# Minibinder design against a DUF7572 domain-containing protein

The target was a DUF7572 domain-containing protein from unclassified Caudoviricetes, and the sequence used may be a single domain of it.

Target sequence: MTIDIAPQARTKIATLVKRDLDGFRGEAHLYHVTDGVHEGYVVVSGVVAFDTGPETYIFPADEHGNVVSWGELAGSFKGDIDHERALRDAGFTISLGELRAA

Starting minibinder, 65 residues: QNEKEVELQLKKLEKDVAAKKAKGEYEEAEKMFSRFFANYKLSPKQTKKFEKMYKKFLKDLEAAQ

The predicted pose of the binder on its target:
Amino acid sequence: MTIDIAPQARTKIATLVKRDLDGFRGEAHLYHVTDGVHEGYVVVSGVVAFDTGPETYIFPADEHGNVVSWGELAGSFKGDIDHERALRDAGFTISLGELRAA
Amino acid sequence: QNEKEVELQLKKLEKDVAAKKAKGEYEEAEKMFSRFFANYKLSPKQTKKFEKMYKKFLKDLEAAQ
Repeated sequence: MTIDIAPQARTKIATLVKRDLDGFRGEAHLYHVTDGVHEGYVVVSGVVAFDTGPETYIFPADEHGNVVSWGELAGSFKGDIDHERALRDAGFTISLGELRAA
Repeated sequence: QNEKEVELQLKKLEKDVAAKKAKGEYEEAEKMFSRFFANYKLSPKQTKKFEKMYKKFLKDLEAAQ
């Protein structure tokens, strides 16, 4: 008999799809996201605003990297640019995915 | 190169802001302008369009107070 004591197999997974999306001021990356039941995409964007300093945003997106709403998601924060931290703060485990050759 | 995509995002911003204004959520609507401007590169023409949209919003905000 196998007993699940804590929820663990259905964690939220974020997988890098594309780095450095065009049209963004800073570093914007596209991630595929899933909780094991639902899936979708997010753009995680790191910028340095002139009057507020570094900030990291998570926006809901489509598979092409188009932002679908300018309401930021949980995990967005101010004070630093840290794409992976934003995703972890949003509850995602980050999958390495396929790395691009330099 | 993504000029068409930025124009579509300007239209999306306008729609998102209008929806928040209709609900009386002016503070959240203003944050959307800030997020858009902080995250997207804009040409001079697109910047003028953005500024026009923002100025109109500020007039609407003042009228609502």

The site combined target strand residues, including Ser45, Tyr57 and Phe59, with two loop stretches, Asp22 to Arg25 and Val68 to Glu72. The binder met it mainly through helix 1, helix 2 and the following loop, with several side chains gathered around target Trp70. Every structure and outcome described here came from a model's prediction, not from an experiment.

## 1. Candidate F37E

Binder Phe37, in helix 2, hydrogen-bonded to target Arg25 through its backbone. Incorporating F37E was predicted to leave affinity about the same, so the starting design stayed. Glutamate kept the bond, which presumably needed no particular side chain.

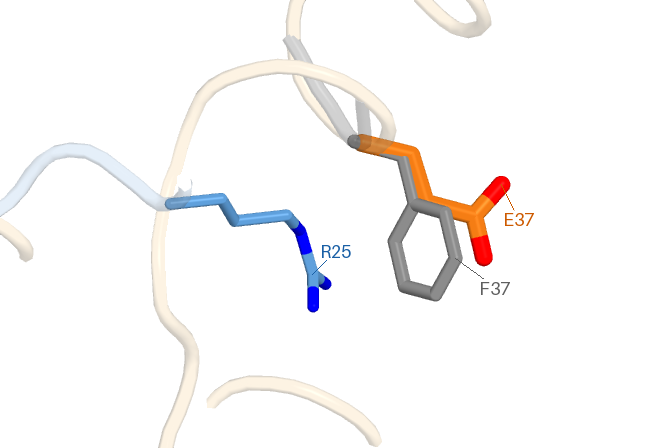
F37E beside target Arg25, with the old side chain in gray, the new one in orange and the target in blue. These views use one predicted model apiece and draw its polar contacts as dashes; the description keeps to bonds found in a majority of the models.

## 2. Candidate M32Y, F37W

In binder helix 2, Met32 rested against target Trp70 and Gly71, while Phe37 made its backbone bond to target Arg25. In the predictions, M32Y with F37W seemed to diminish affinity relative to the start. The variant could not be placed reliably. Added bulk may have crowded the interface, but neither mutation could be singled out.

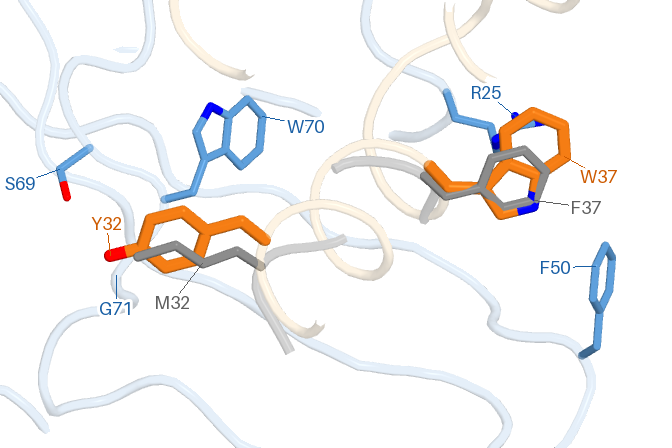
M32Y and F37W with target Arg25, Phe50, Trp70 and Gly71.

## 3. Candidate D16R

Binder Asp16, in helix 1, hydrogen-bonded to the backbone of target Trp70. For the D16R variant, binding was expected to be weaker than the starting design's. No dependable pose emerged. Aspartate can accept a hydrogen bond from a backbone amide, a role the long, positive arginine probably could not fill.

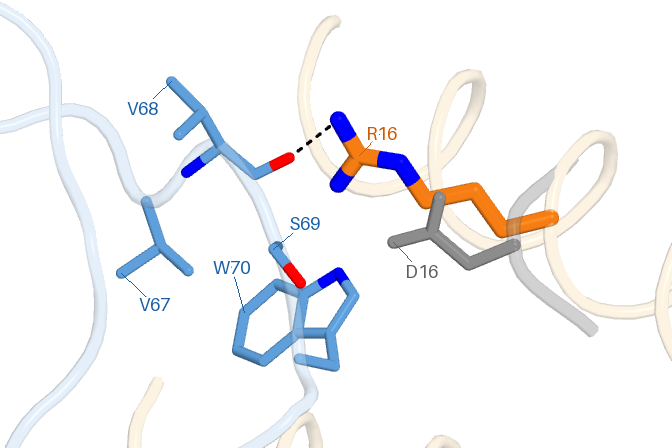
D16R with target Val67, Val68, Ser69 and Trp70.

## 4. Candidate L13M, N39D

Binder Leu13, in helix 1, only grazed target Trp70. Binder Asn39, in helix 2, paired backbones with target Arg25, hydrogen-bonded to Ser45 and lay against Tyr57 and Phe59. In terms of predicted binding, L13M with N39D made the binder inferior to the start. Its placement was uncertain, and either mutation could have been responsible.

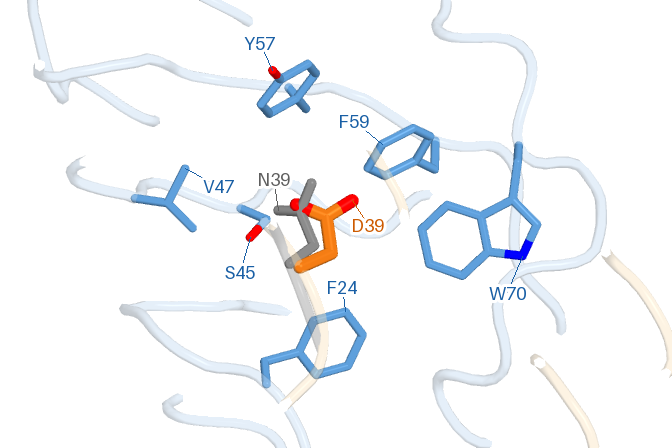
N39D laid onto the earlier design's pose, with target Ser45, Tyr57 and Phe59.

## 5. Candidate N39D

N39D alone replaced the binder amide that sat against target Ser45, Tyr57 and Phe59. Predicted affinity was flagged as down from the start. No reliable contacts could be read. Aspartate has nearly the shape of asparagine, so the likely cost was burying a negative charge beside aromatic rings.

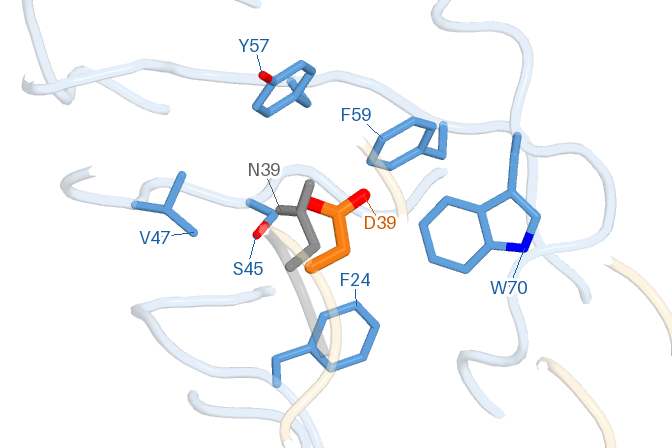
N39D superimposed on the earlier pose, among target Ser45, Val47, Tyr57 and Phe59.

## 6. Candidate E28D, N39D

Binder Glu28, in helix 2, scarcely reached target Gly71, whereas Asn39 met target Arg25, Ser45, Tyr57 and Phe59. Incorporating E28D and N39D was predicted to reduce affinity relative to the start. The pose was again unresolved. N39D alone could account for the loss, and shortening residue 28 did not rescue it.

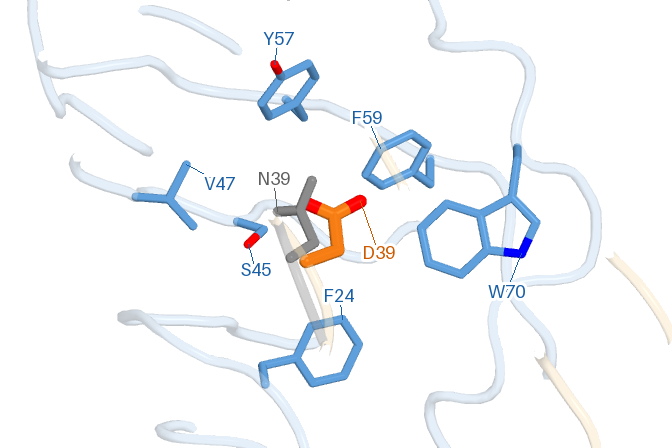
N39D placed on the earlier pose, near target Phe24, Ser45, Phe59 and Trp70.

## 7. Candidate M32F, R35L

Binder Met32 touched target Trp70 and Gly71. One turn along, Arg35 lay across target Tyr57, Phe59 and Trp70 and hydrogen-bonded to the Trp70 backbone. The M32F, R35L variant was expected to bind more weakly than the start, which remained the best design so far. Without a trustworthy pose, contacts offered no explanation.

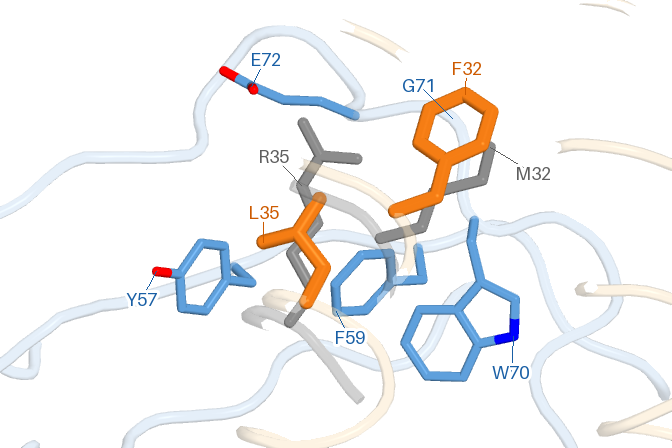
R35L and M32F with target Tyr57, Phe59, Trp70 and Gly71.

## 8. Candidate Y40L

Binder Tyr40, in the loop after helix 2, pressed against target Gly23, Phe24 and Trp70, and its backbone bonded to Arg25. For modelled binding, Y40L made the binder far superior to the start, and it became the best design so far.

Leucine kept all those contacts except Gly23. Binder Gln1 and Lys12 also gained hydrogen bonds to the backbones of target Asp22 and Val68, respectively. A smaller side chain may have fitted more comfortably between the two target rings, letting the binder settle.

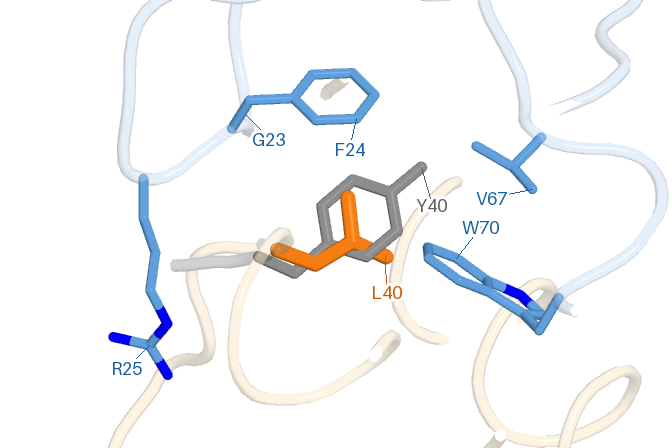
Y40L with target Gly23, Phe24, Arg25 and Trp70.

## 9. Candidate R35N, N39H

In the Y40L design, binder Arg35 contacted target Tyr57, Phe59 and Trp70 and formed a salt bridge with Glu72. Binder Asn39 still met target Arg25, Ser45, Tyr57 and Phe59. With R35N and N39H, predicted affinity registered as up, and both were carried forward.

Asn35 stayed against target Phe59 and Trp70 and hydrogen-bonded to Glu72 and the Trp70 backbone, while binder Lys31 took over the salt bridge. His39 preserved its predecessor's contacts and added packing against target Ser45, Val47 and Trp70. Its ring plausibly filled more space while remaining polar, although this candidate did not separate the two mutations.

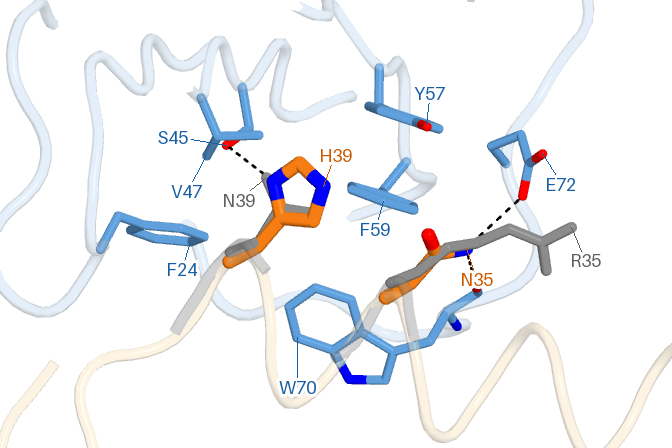
N39H and R35N with target Ser45, Val47, Tyr57, Phe59, Trp70 and Glu72.

## 10. Candidate F36A

Binder Phe36, in helix 2, leaned on target Trp70. Incorporating F36A was predicted to make little difference to affinity, and it was not kept. Alanine still touched Trp70, while binder Gln9 shifted from that residue to target Asn66 and Val67. The phenyl ring appeared dispensable in this setting.

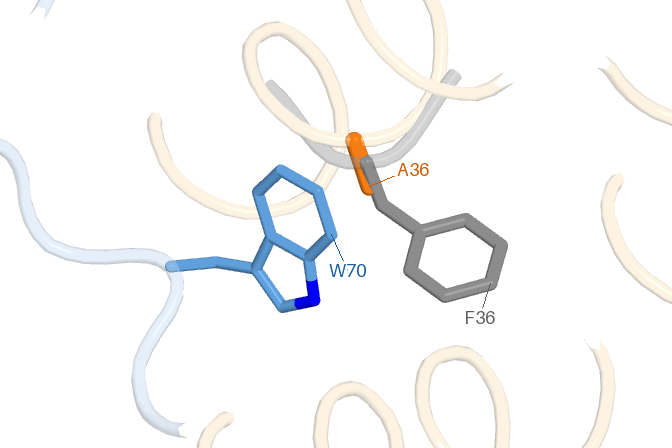
F36A beside target Trp70.

## 11. Candidate Q9M, A38L

Binder Gln9, in helix 1, hydrogen-bonded to target Trp70, and Ala38, in helix 2, just brushed target Arg25 and Val47. Q9M with A38L seemed to enhance computed affinity, and both joined the best design so far.

Met9 gave up the hydrogen bond and settled against target Asn66 and Val67, while Leu38 reached target Val47 and Ala49. Extra nonpolar packing on the strands probably helped, though each mutation's share was unknown.

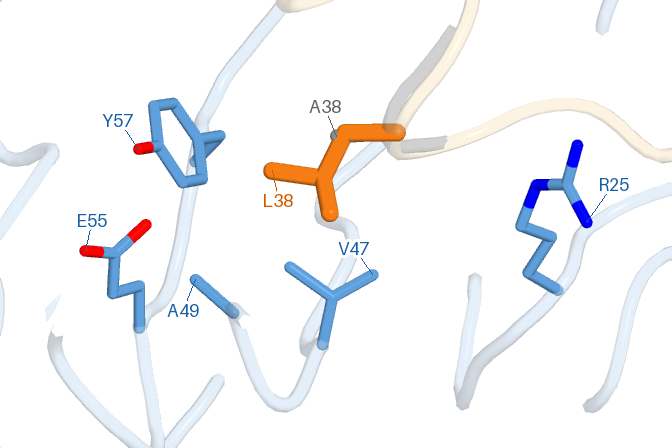
A38L with target Arg25, Val47, Ala49 and Tyr57.

## 12. Candidate N2L, F36A

Binder Asn2, in the N-terminal loop, by now had no lasting target contact, and Phe36 rested on target Trp70. For the N2L, F36A variant, expected binding was weaker than that of the best design so far.

Leu2 found no partner, and Ala36 still touched Trp70. Binder Met9 gained contacts with target Phe24 and Trp70, but binder Gln1 let go of target Asp22, Phe24 and Gly65. These mixed changes did not clearly explain the decline.

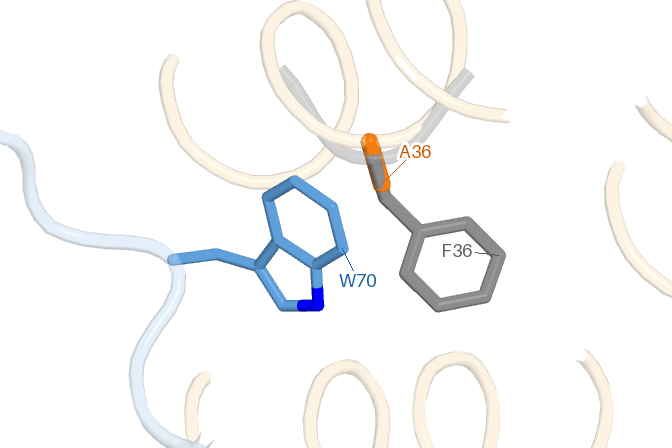
F36A next to target Trp70.

## 13. Candidate N2L, D60E

Neither binder Asn2 nor Asp60, in helix 3, touched the target consistently. In predicted binding, N2L with D60E left the binder inferior to the best design so far. The new residues made no steady contact either, so the interface gave no reason for the result.

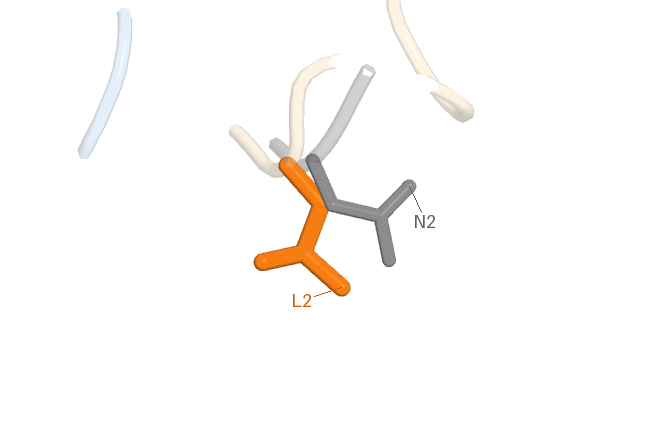
N2L, with no target residue close enough to be drawn.

## 14. Candidate N35R

N35R restored the original arginine in place of binder Asn35, which had contacted target Phe59, Trp70 and Glu72. Predicted affinity was flagged as down, so asparagine stayed.

Arginine reached target Tyr57 and formed a salt bridge with Glu72, but binder Lys31 lost its own bridge and His39 lost contact with target Trp70. The shorter residue probably left these neighbours more room.

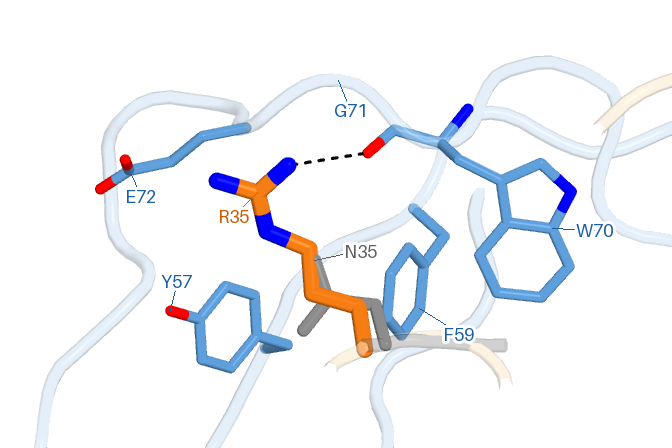
N35R with target Tyr57, Phe59, Trp70 and Glu72.

## 15. Candidate N35H, L40V

Binder Asn35 hydrogen-bonded to target Glu72 and the Trp70 backbone, while Leu40 nestled against target Phe24 and Trp70. Incorporating N35H and L40V was predicted to reduce affinity sharply, and neither was kept.

His35 reached target Tyr57 but lost the Trp70 backbone bond, and Val40 no longer touched target Phe24. Binder Gln1 also lost its hydrogen bonds to the target. A rigid ring at 35 or a short, beta-branched residue at 40 may have fitted poorly.

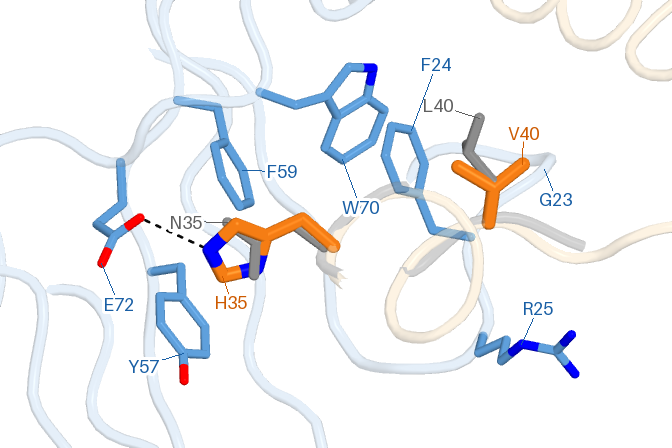
N35H and L40V with target Phe24, Tyr57, Trp70 and Glu72.

## 16. Candidate N35L, L40Q

These mutations again replaced binder Asn35, beside target Phe59, Trp70 and Glu72, and binder Leu40, beside target Phe24 and Trp70. N35L with L40Q seemed to leave modelled affinity roughly intact, and the best design so far stood.

Leu35 lay on target Tyr57 and Phe59 without hydrogen bonds. Gln40 lost target Phe24 but kept Trp70 and bonded to the Gly23 backbone, which perhaps compensated. Losing the Phe24 contact and the Trp70 backbone bond was therefore unlikely to explain candidate 15 fully.

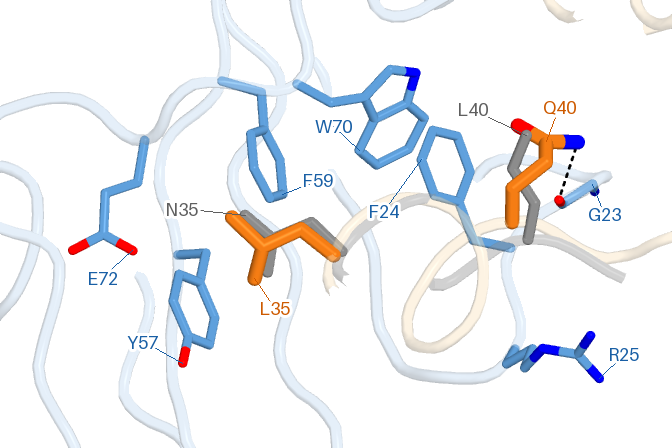
N35L and L40Q with target Gly23, Tyr57, Phe59 and Trp70.

## 17. Candidate N2L

N2L alone changed binder Asn2, which lacked a stable partner. Binding was expected to be on par with the best design so far, and the mutation was not adopted.

Leu2 touched target Asp22 while binder Gln1 lost its contacts, suggesting that those were not essential. The declines in candidates 12 and 13 presumably involved the second mutation or the combination.

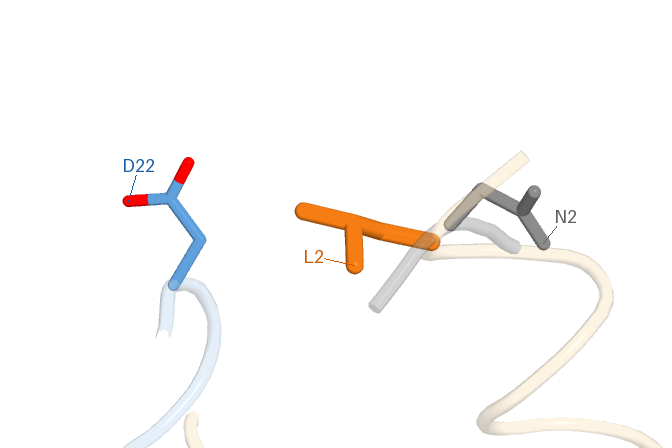
N2L beside target Asp22.

## The final design

Candidate 11 was the overall best, carrying Q9M, R35N, A38L, N39H and Y40L. It was predicted to bind far better than the start, with a confidently modelled interface.

Final sequence: QNEKEVELMLKKLEKDVAAKKAKGEYEEAEKMFSNFFLHLKLSPKQTKKFEKMYKKFLKDLEAAQ

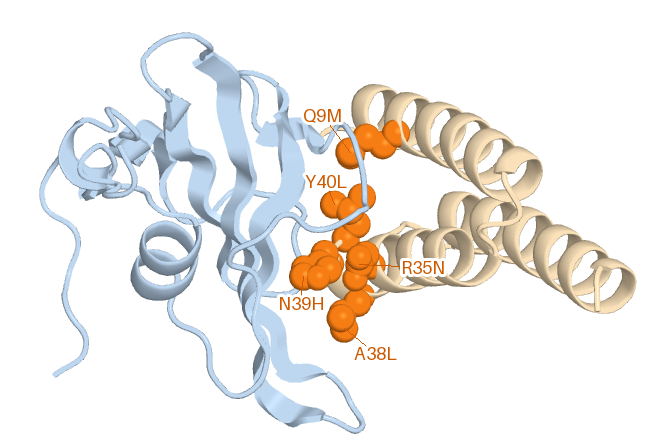
The final complex, with the target in pale blue, the binder in pale orange and side chains that differ from the start as orange spheres.

## What this target wanted from a binder

The predictions favored an interface carried by binder helix 2 and the following loop, with side chains around target Trp70 and backbone bonds from binder positions 37 and 39 to 41 to target Arg25 or Gly23. At binder position 40 they favored medium-sized leucine over tyrosine, the clearest single gain, and tolerated glutamine alongside Leu35. They preferred compact asparagine to arginine at 35 when position 39 held histidine, a ring able to both pack and hydrogen-bond. Nonpolar methionine at 9 and leucine at 38 were favored as a pair.

The predictions argued against aspartate at binder position 39 and arginine at 16, and strongly against His35 combined with Val40. Aromatic residues at 32 were also disfavored, though only tried with other mutations. Changes at 2, 36 and 37 brought no predicted gain alone, and lowered predicted affinity in the pairs tried.